Mutating a minibinder against a Bacteroidota sorting domain protein

The target is the secretion system C-terminal sorting domain-containing protein from Bacteroidota.

Target sequence: MLHVFPNPANQYVVNAYKLDKEGELSIVSQDGRIVHTQIINPGQNQVVVRVNYLTSGIYVARMVEGKKVHSTKFTVK

Starting binder: DLSDLDLSDDVLQQVAKLMVKYLERLKEAKKKGESYEKAEKEFRKSIVKLLRKNGIKDKKARKKFAFDHQKTLDSEVDNQ

Computed backbone of the complex, before any changes:
């Protein structure tokens, strides 16, 4: 499960998740470019990403845990 | 509108932790048909305390930050 808020966002987004093992969080722009990536671990349930430098538009937060992929869309204002 | 404050990454991560806990609490209150008021007050107090401990001395700025975040999160739950 991956929940991203606030939506829309202007300064940052919180990525709230539950993992069983090490995963990877990415933020992908509407043209497919990865604008952020980081390793995430089961000992944490959330990570904050600053988005104030991103152009306004639709983005996808993507979480990969082994072969499992979760994604959700959000808007940067 | 979430923030006018220039917070360090560490403080912002702590803010995010409080926001997640608050959202979970609101979702439970909504499910049970309970008022949000107690959760709202406790959330705002927690945010103000965190900001004060981390060098944000402007009392009005701390309260505005807390209120703006609370309003945003209430809307997130109510729009679901």

All structures and effects on binding described here are computed predictions, not measurements.

What happens if the starting binder takes Q13N+A16M+L23I, all in its first helix? Gln13 hydrogen bonds to the backbone of target Val48, Ala16 sits against target Val14 and Val48, and Leu23 meets target Phe5. The combination is predicted to be very harmful, and the start remains the running best. No reliable bound arrangement emerges. Methionine may overfill the space of a small alanine, but no single mutation can be blamed.

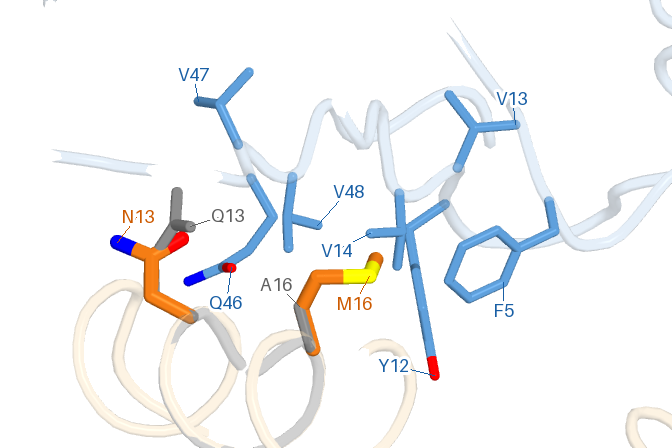
A16M and Q13N, with the variant laid onto the earlier pose, old side chains in gray, new ones in orange, and target residues including Val14, Gln46 and Val48 in blue. In every panel, a dashed line is a polar contact in that particular model; some don't hold up in repeat predictions, and the text doesn't count them.

How does L23F fare, putting a ring where the binder's Leu23 touches target Phe5? This variant is expected to be a stronger binder and becomes the running best. Phe23 reaches target His3 as well as Phe5, probably because a broad aromatic side chain covers more of that strand. Binder Leu12 loses contact with target Arg50.

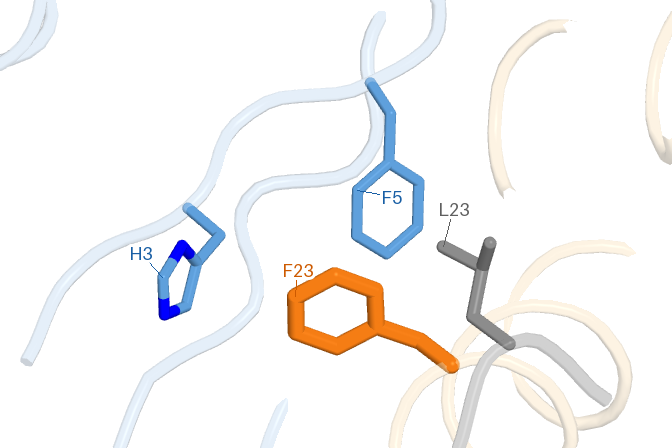
L23F beside target His3 and Phe5.

What about D4F, in the binder's opening loop, where Asp4 lies against target Asn10 and Gln11? The mutation is predicted to be harmless but brings no gain, so it is dropped. Phenylalanine meets the same polar loop residues, which may offer little to a hydrophobic ring.

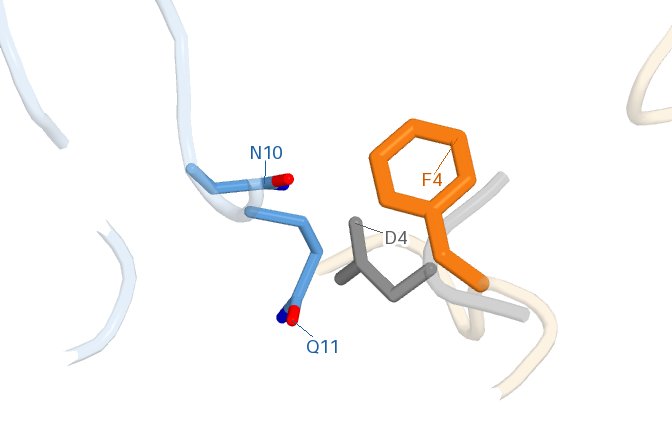
D4F beside target Asn10 and Gln11.

What would you expect from D9M+E24Q+L73I? The binder's Asp9 forms a salt bridge with target Arg50, its Glu24 has no lasting partner on the target, and its Leu73, in the third helix, rests on target Phe5. Together they are predicted to be neutral, and the running best stands. Met9 lies against target Val48 and Arg50, Gln24 grazes target Asn45, and Ile73 keeps target Phe5. Binder Thr72 gains a hydrogen bond to the backbone of target Asn7, so gains may offset the lost salt bridge.

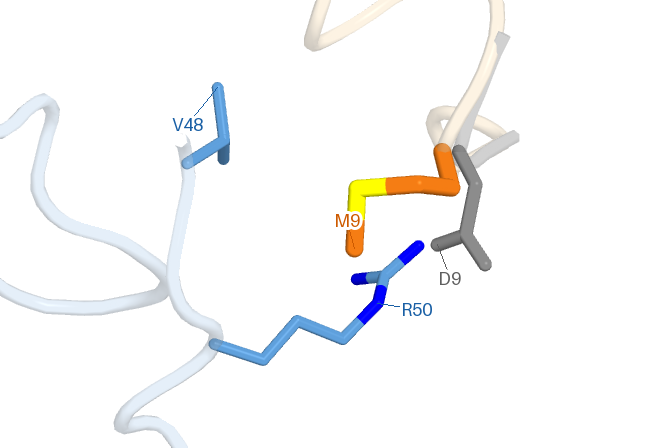
D9M beside target Val48 and Arg50.

And L12I+V20A+H69Y? In the binder, Leu12 contacts target Tyr12 and Val48, Val20 contacts target Phe5 and Gln46, and His69 hydrogen bonds to target Tyr12. A much weaker binder is expected, and the set is discarded. The variant cannot be placed on the target with confidence. Altered packing or a lost hydrogen bond could be responsible, but the effects cannot be separated.

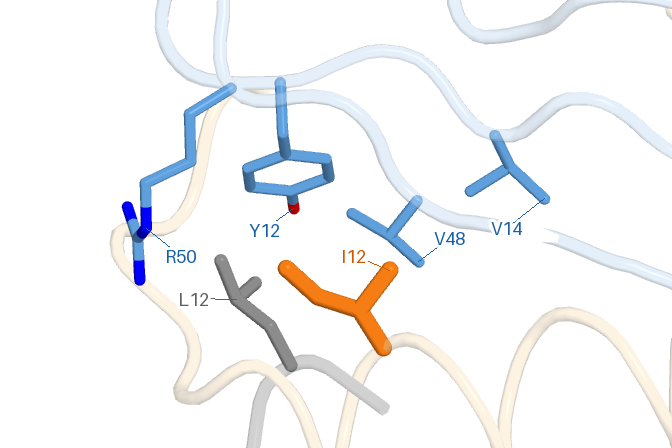
L12I among target Tyr12, Val14, Val48 and Arg50.

Thr72, on the binder's third helix, touches target Pro6, so what does T72H do? It is predicted to be harmful and is not kept. Histidine touches both Pro6 and Asn7 of the target, so lost contact is not the explanation. Perhaps its ring fits awkwardly against this loop.

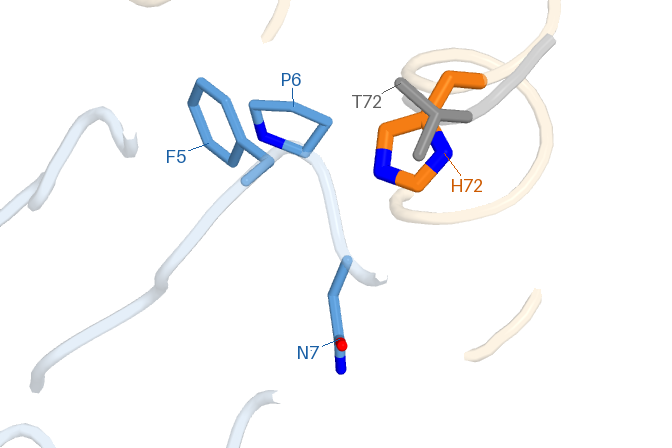
T72H near target Phe5, Pro6 and Asn7.

What follows from A16H, where the binder's Ala16 faces target Val14? The variant is expected to be a far weaker binder and is set aside. No dependable complex is modelled, as happened with the variant carrying methionine here. The helix probably lies too close to the target's strands to admit a large side chain.

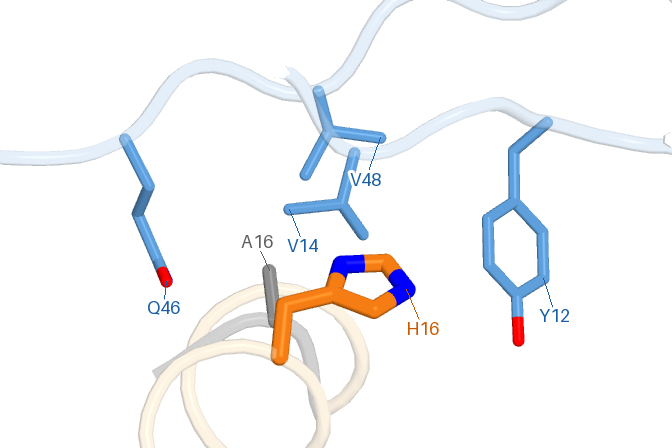
A16H among target Tyr12, Val14, Gln46 and Val48.

How about F65I, at a third-helix position where the binder's Phe65 only brushes target Tyr12? This mutation is predicted to be harmful, so phenylalanine stays. Ile65 makes no consistent target contact. Binder Met19 loses target Val14 and binder Val20 loses target Phe5, although binder Glu76 picks up that ring. Phe65 may therefore help hold other interface residues in place.

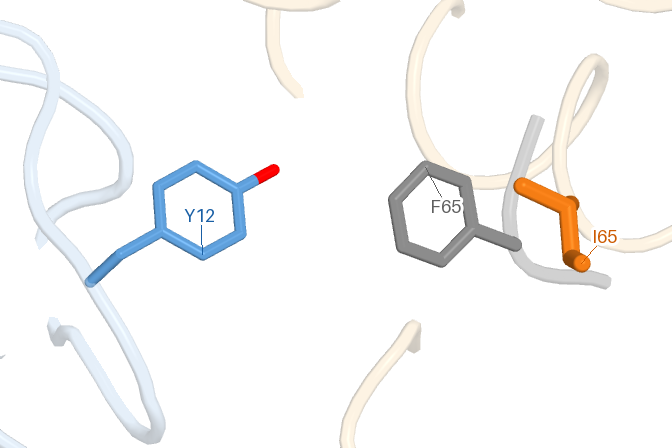
F65I near target Tyr12.

What comes of L2V+K17N+E76K? In the running best, Leu2 has no persistent target contact, Lys17 skims target Gln46, and Glu76 lightly touches target His3, Val4 and Phe5. The set is predicted to be helpful, and all three mutations enter the running best. Val2 rests on target Pro6, Lys76 rests on target His3, and the binder's Asn17 and Gln13 both hydrogen bond to target Gln46, while its Met19 loses target Val14. Firmer contacts plausibly explain the gain, though no one mutation can claim it.

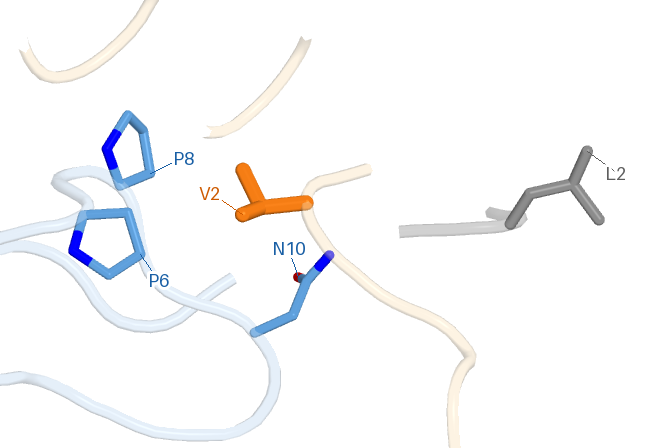
L2V near target Pro6, Pro8 and Asn10, with the old binder laid onto the new pose.

With the binder's Gln13 now hydrogen bonded to target Gln46, what does Q13F do? It is predicted to be severely harmful and is rejected. No trustworthy placement on the target is found. Phenylalanine cannot make that hydrogen bond, and its rigid ring may crowd the neighboring target strand.

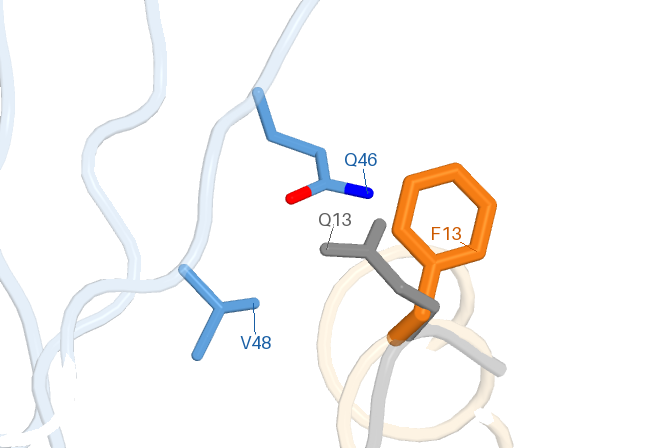
Q13F near target Gln46 and Val48, with the variant laid onto the earlier pose.

What if L73V shortens the binder's Leu73, which leans on target Phe5? The result is expected to be a weaker binder, and leucine is retained. Valine still touches Phe5, so the contacts alone do not explain it. The smaller side chain may fill the space less snugly.

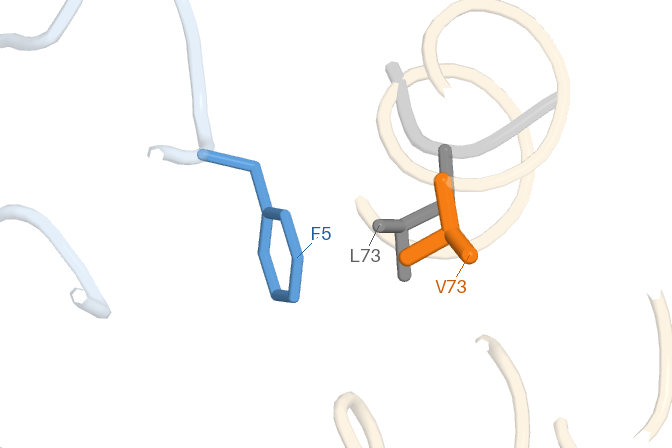
L73V beside target Phe5.

How does T72N play out, where the binder's Thr72 meets target Pro6? Predicted to be helpful, it joins the running best. Asn72 keeps that contact and hydrogen bonds to the backbone of target Asn7. Binder Met19 regains target Val14, and binder Lys76 adds target Phe5. A compact amide seems to reach the loop's backbone more readily than threonine, without the bulk of histidine.

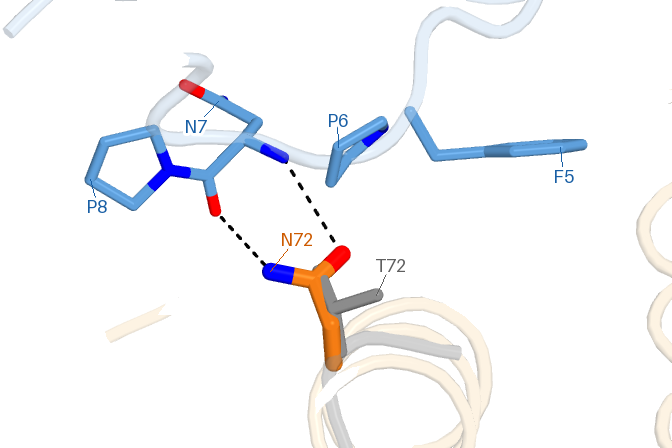
T72N near target Phe5, Pro6, Asn7 and Pro8.

What does D9M do alone, replacing the binder aspartate that pairs with target Arg50? A weaker binder is expected, so Asp9 remains. Met9 lies against target Val48 and Arg50, binder Gln13 gains target Val48, and binder Met19 loses target Val14. Nonpolar contact apparently does not repay the lost charge pair. The earlier neutral variant containing D9M had other mutations and a different background, which may have masked the cost.

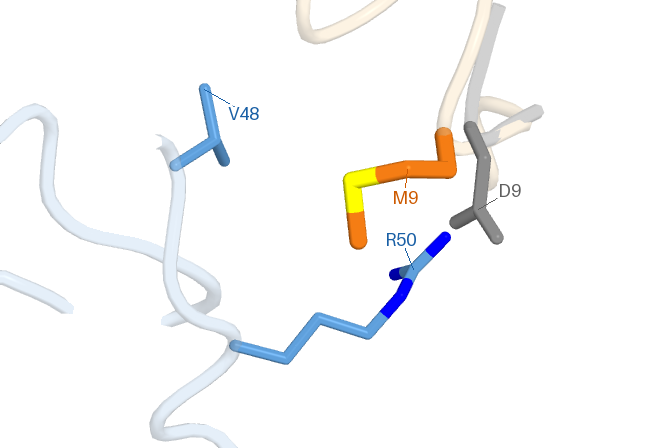
D9M next to target Val48 and Arg50.

And Q13A, which trims away the binder amide that bonds to target Gln46? This is predicted to be harmless, though no improvement, and the running best keeps Gln13. Ala13 only grazes target Gln46 and Val48, while binder Ala16 gains contact with target Gln46. The hydrogen bond thus looks dispensable, which suggests that bulk was the trouble with phenylalanine.

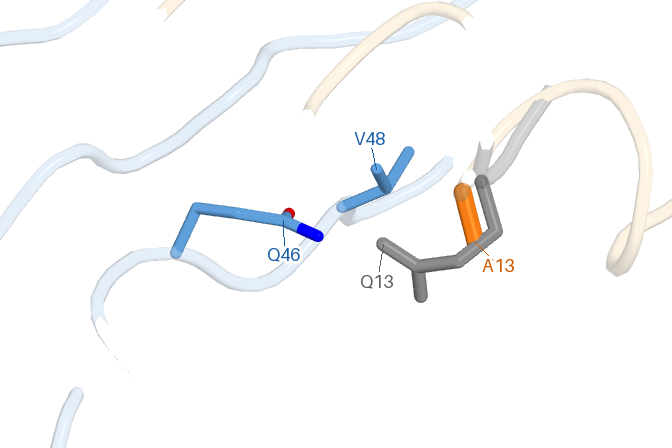
Q13A near target Gln46 and Val48.

Where does L73I land on its own, reshaping the binder leucine that touches target Phe5? It is predicted to make little difference and is not carried forward. Isoleucine maintains the contact. Since it branches like valine but matches leucine in size, volume appears to matter more here than branching.

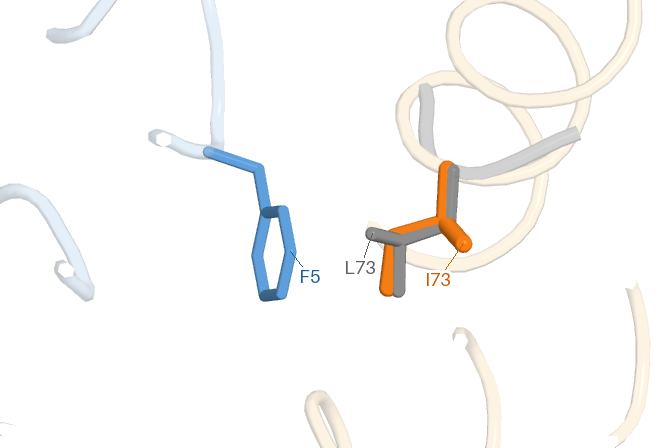
L73I beside target Phe5.

What of V20I, adding one carbon where the binder's Val20 meets target Phe5 and Gln46? The variant is expected to be a much weaker binder and is dropped. Ile20 keeps those partners and also reaches the target's Val14 and Ala16, while binder Met19 loses target Val14. The added contacts do not explain the outcome, but the extra carbon may wedge into an already full space.

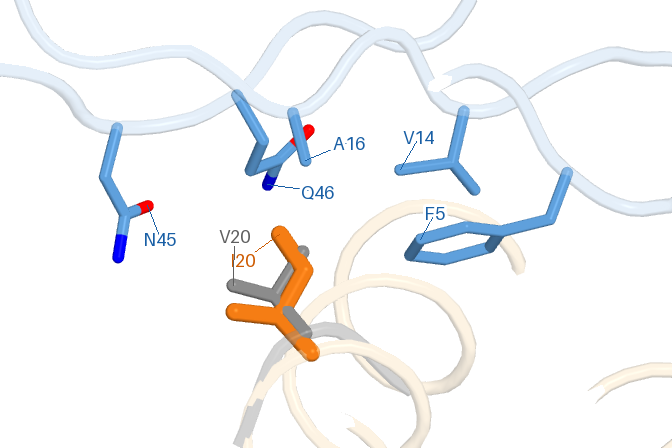
V20I among target Phe5, Val14, Ala16, Asn45 and Gln46.

What happens with M19R, where the binder's Met19 lies across target Phe5 and Val14? It is predicted to be very harmful, and methionine stays. No convincing complex results, probably because arginine brings a charge onto a hydrophobic patch where burying it is costly.

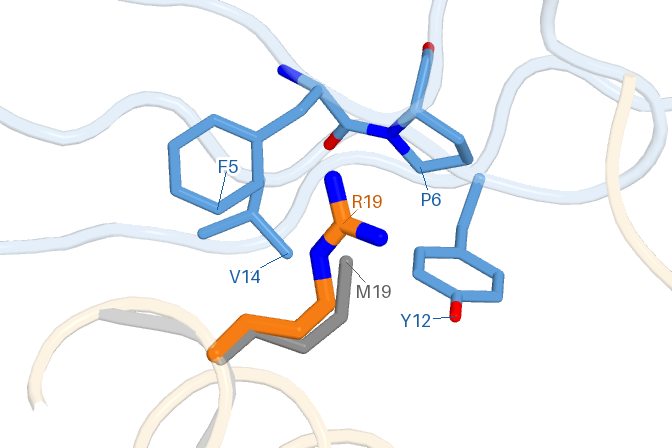
M19R near target Phe5, Pro6, Tyr12 and Val14, with the variant laid onto the earlier pose.

The overall best design carries L2V+K17N+L23F+T72N+E76K. Its interface is modelled with confidence, and it is expected to be a far stronger binder than the start.

Final binder: DVSDLDLSDDVLQQVANLMVKYFERLKEAKKKGESYEKAEKEFRKSIVKLLRKNGIKDKKARKKFAFDHQKNLDSKVDNQ

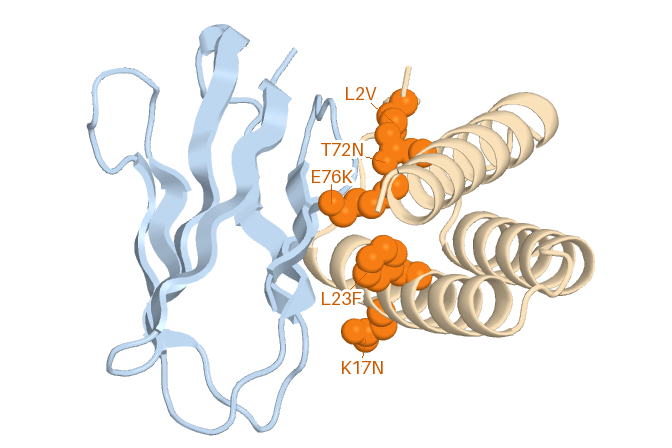
The whole final complex, with the target in pale blue, the binder in pale orange, and side chains that differ from the start as orange spheres.

What, then, does this target want? The predictions favor a closely fitted hydrophobic face over its Phe5, Tyr12, Val14 and Val48, supplied by the binder's Leu12, Ala16, Met19, Val20, Phe23 and Leu73. On the binder, they favor a tiny side chain at 16, a nonpolar one at 19, valine at 20, an aromatic ring at 23, and leucine or isoleucine at 73, with Phe65 as likely support.

Around that face they favor matched polar groups: Asp9 for target Arg50, and Asn72 for the backbone of target Asn7. The binder's Val2, Asn17 and Lys76 are supported only as a set, and its Leu12 and His69, both facing target Tyr12, were never changed alone. The predictions argue against large side chains at binder positions 13 and 16, even slight extra bulk at 20, arginine at 19, histidine at 72, and smaller residues at 65 or 73.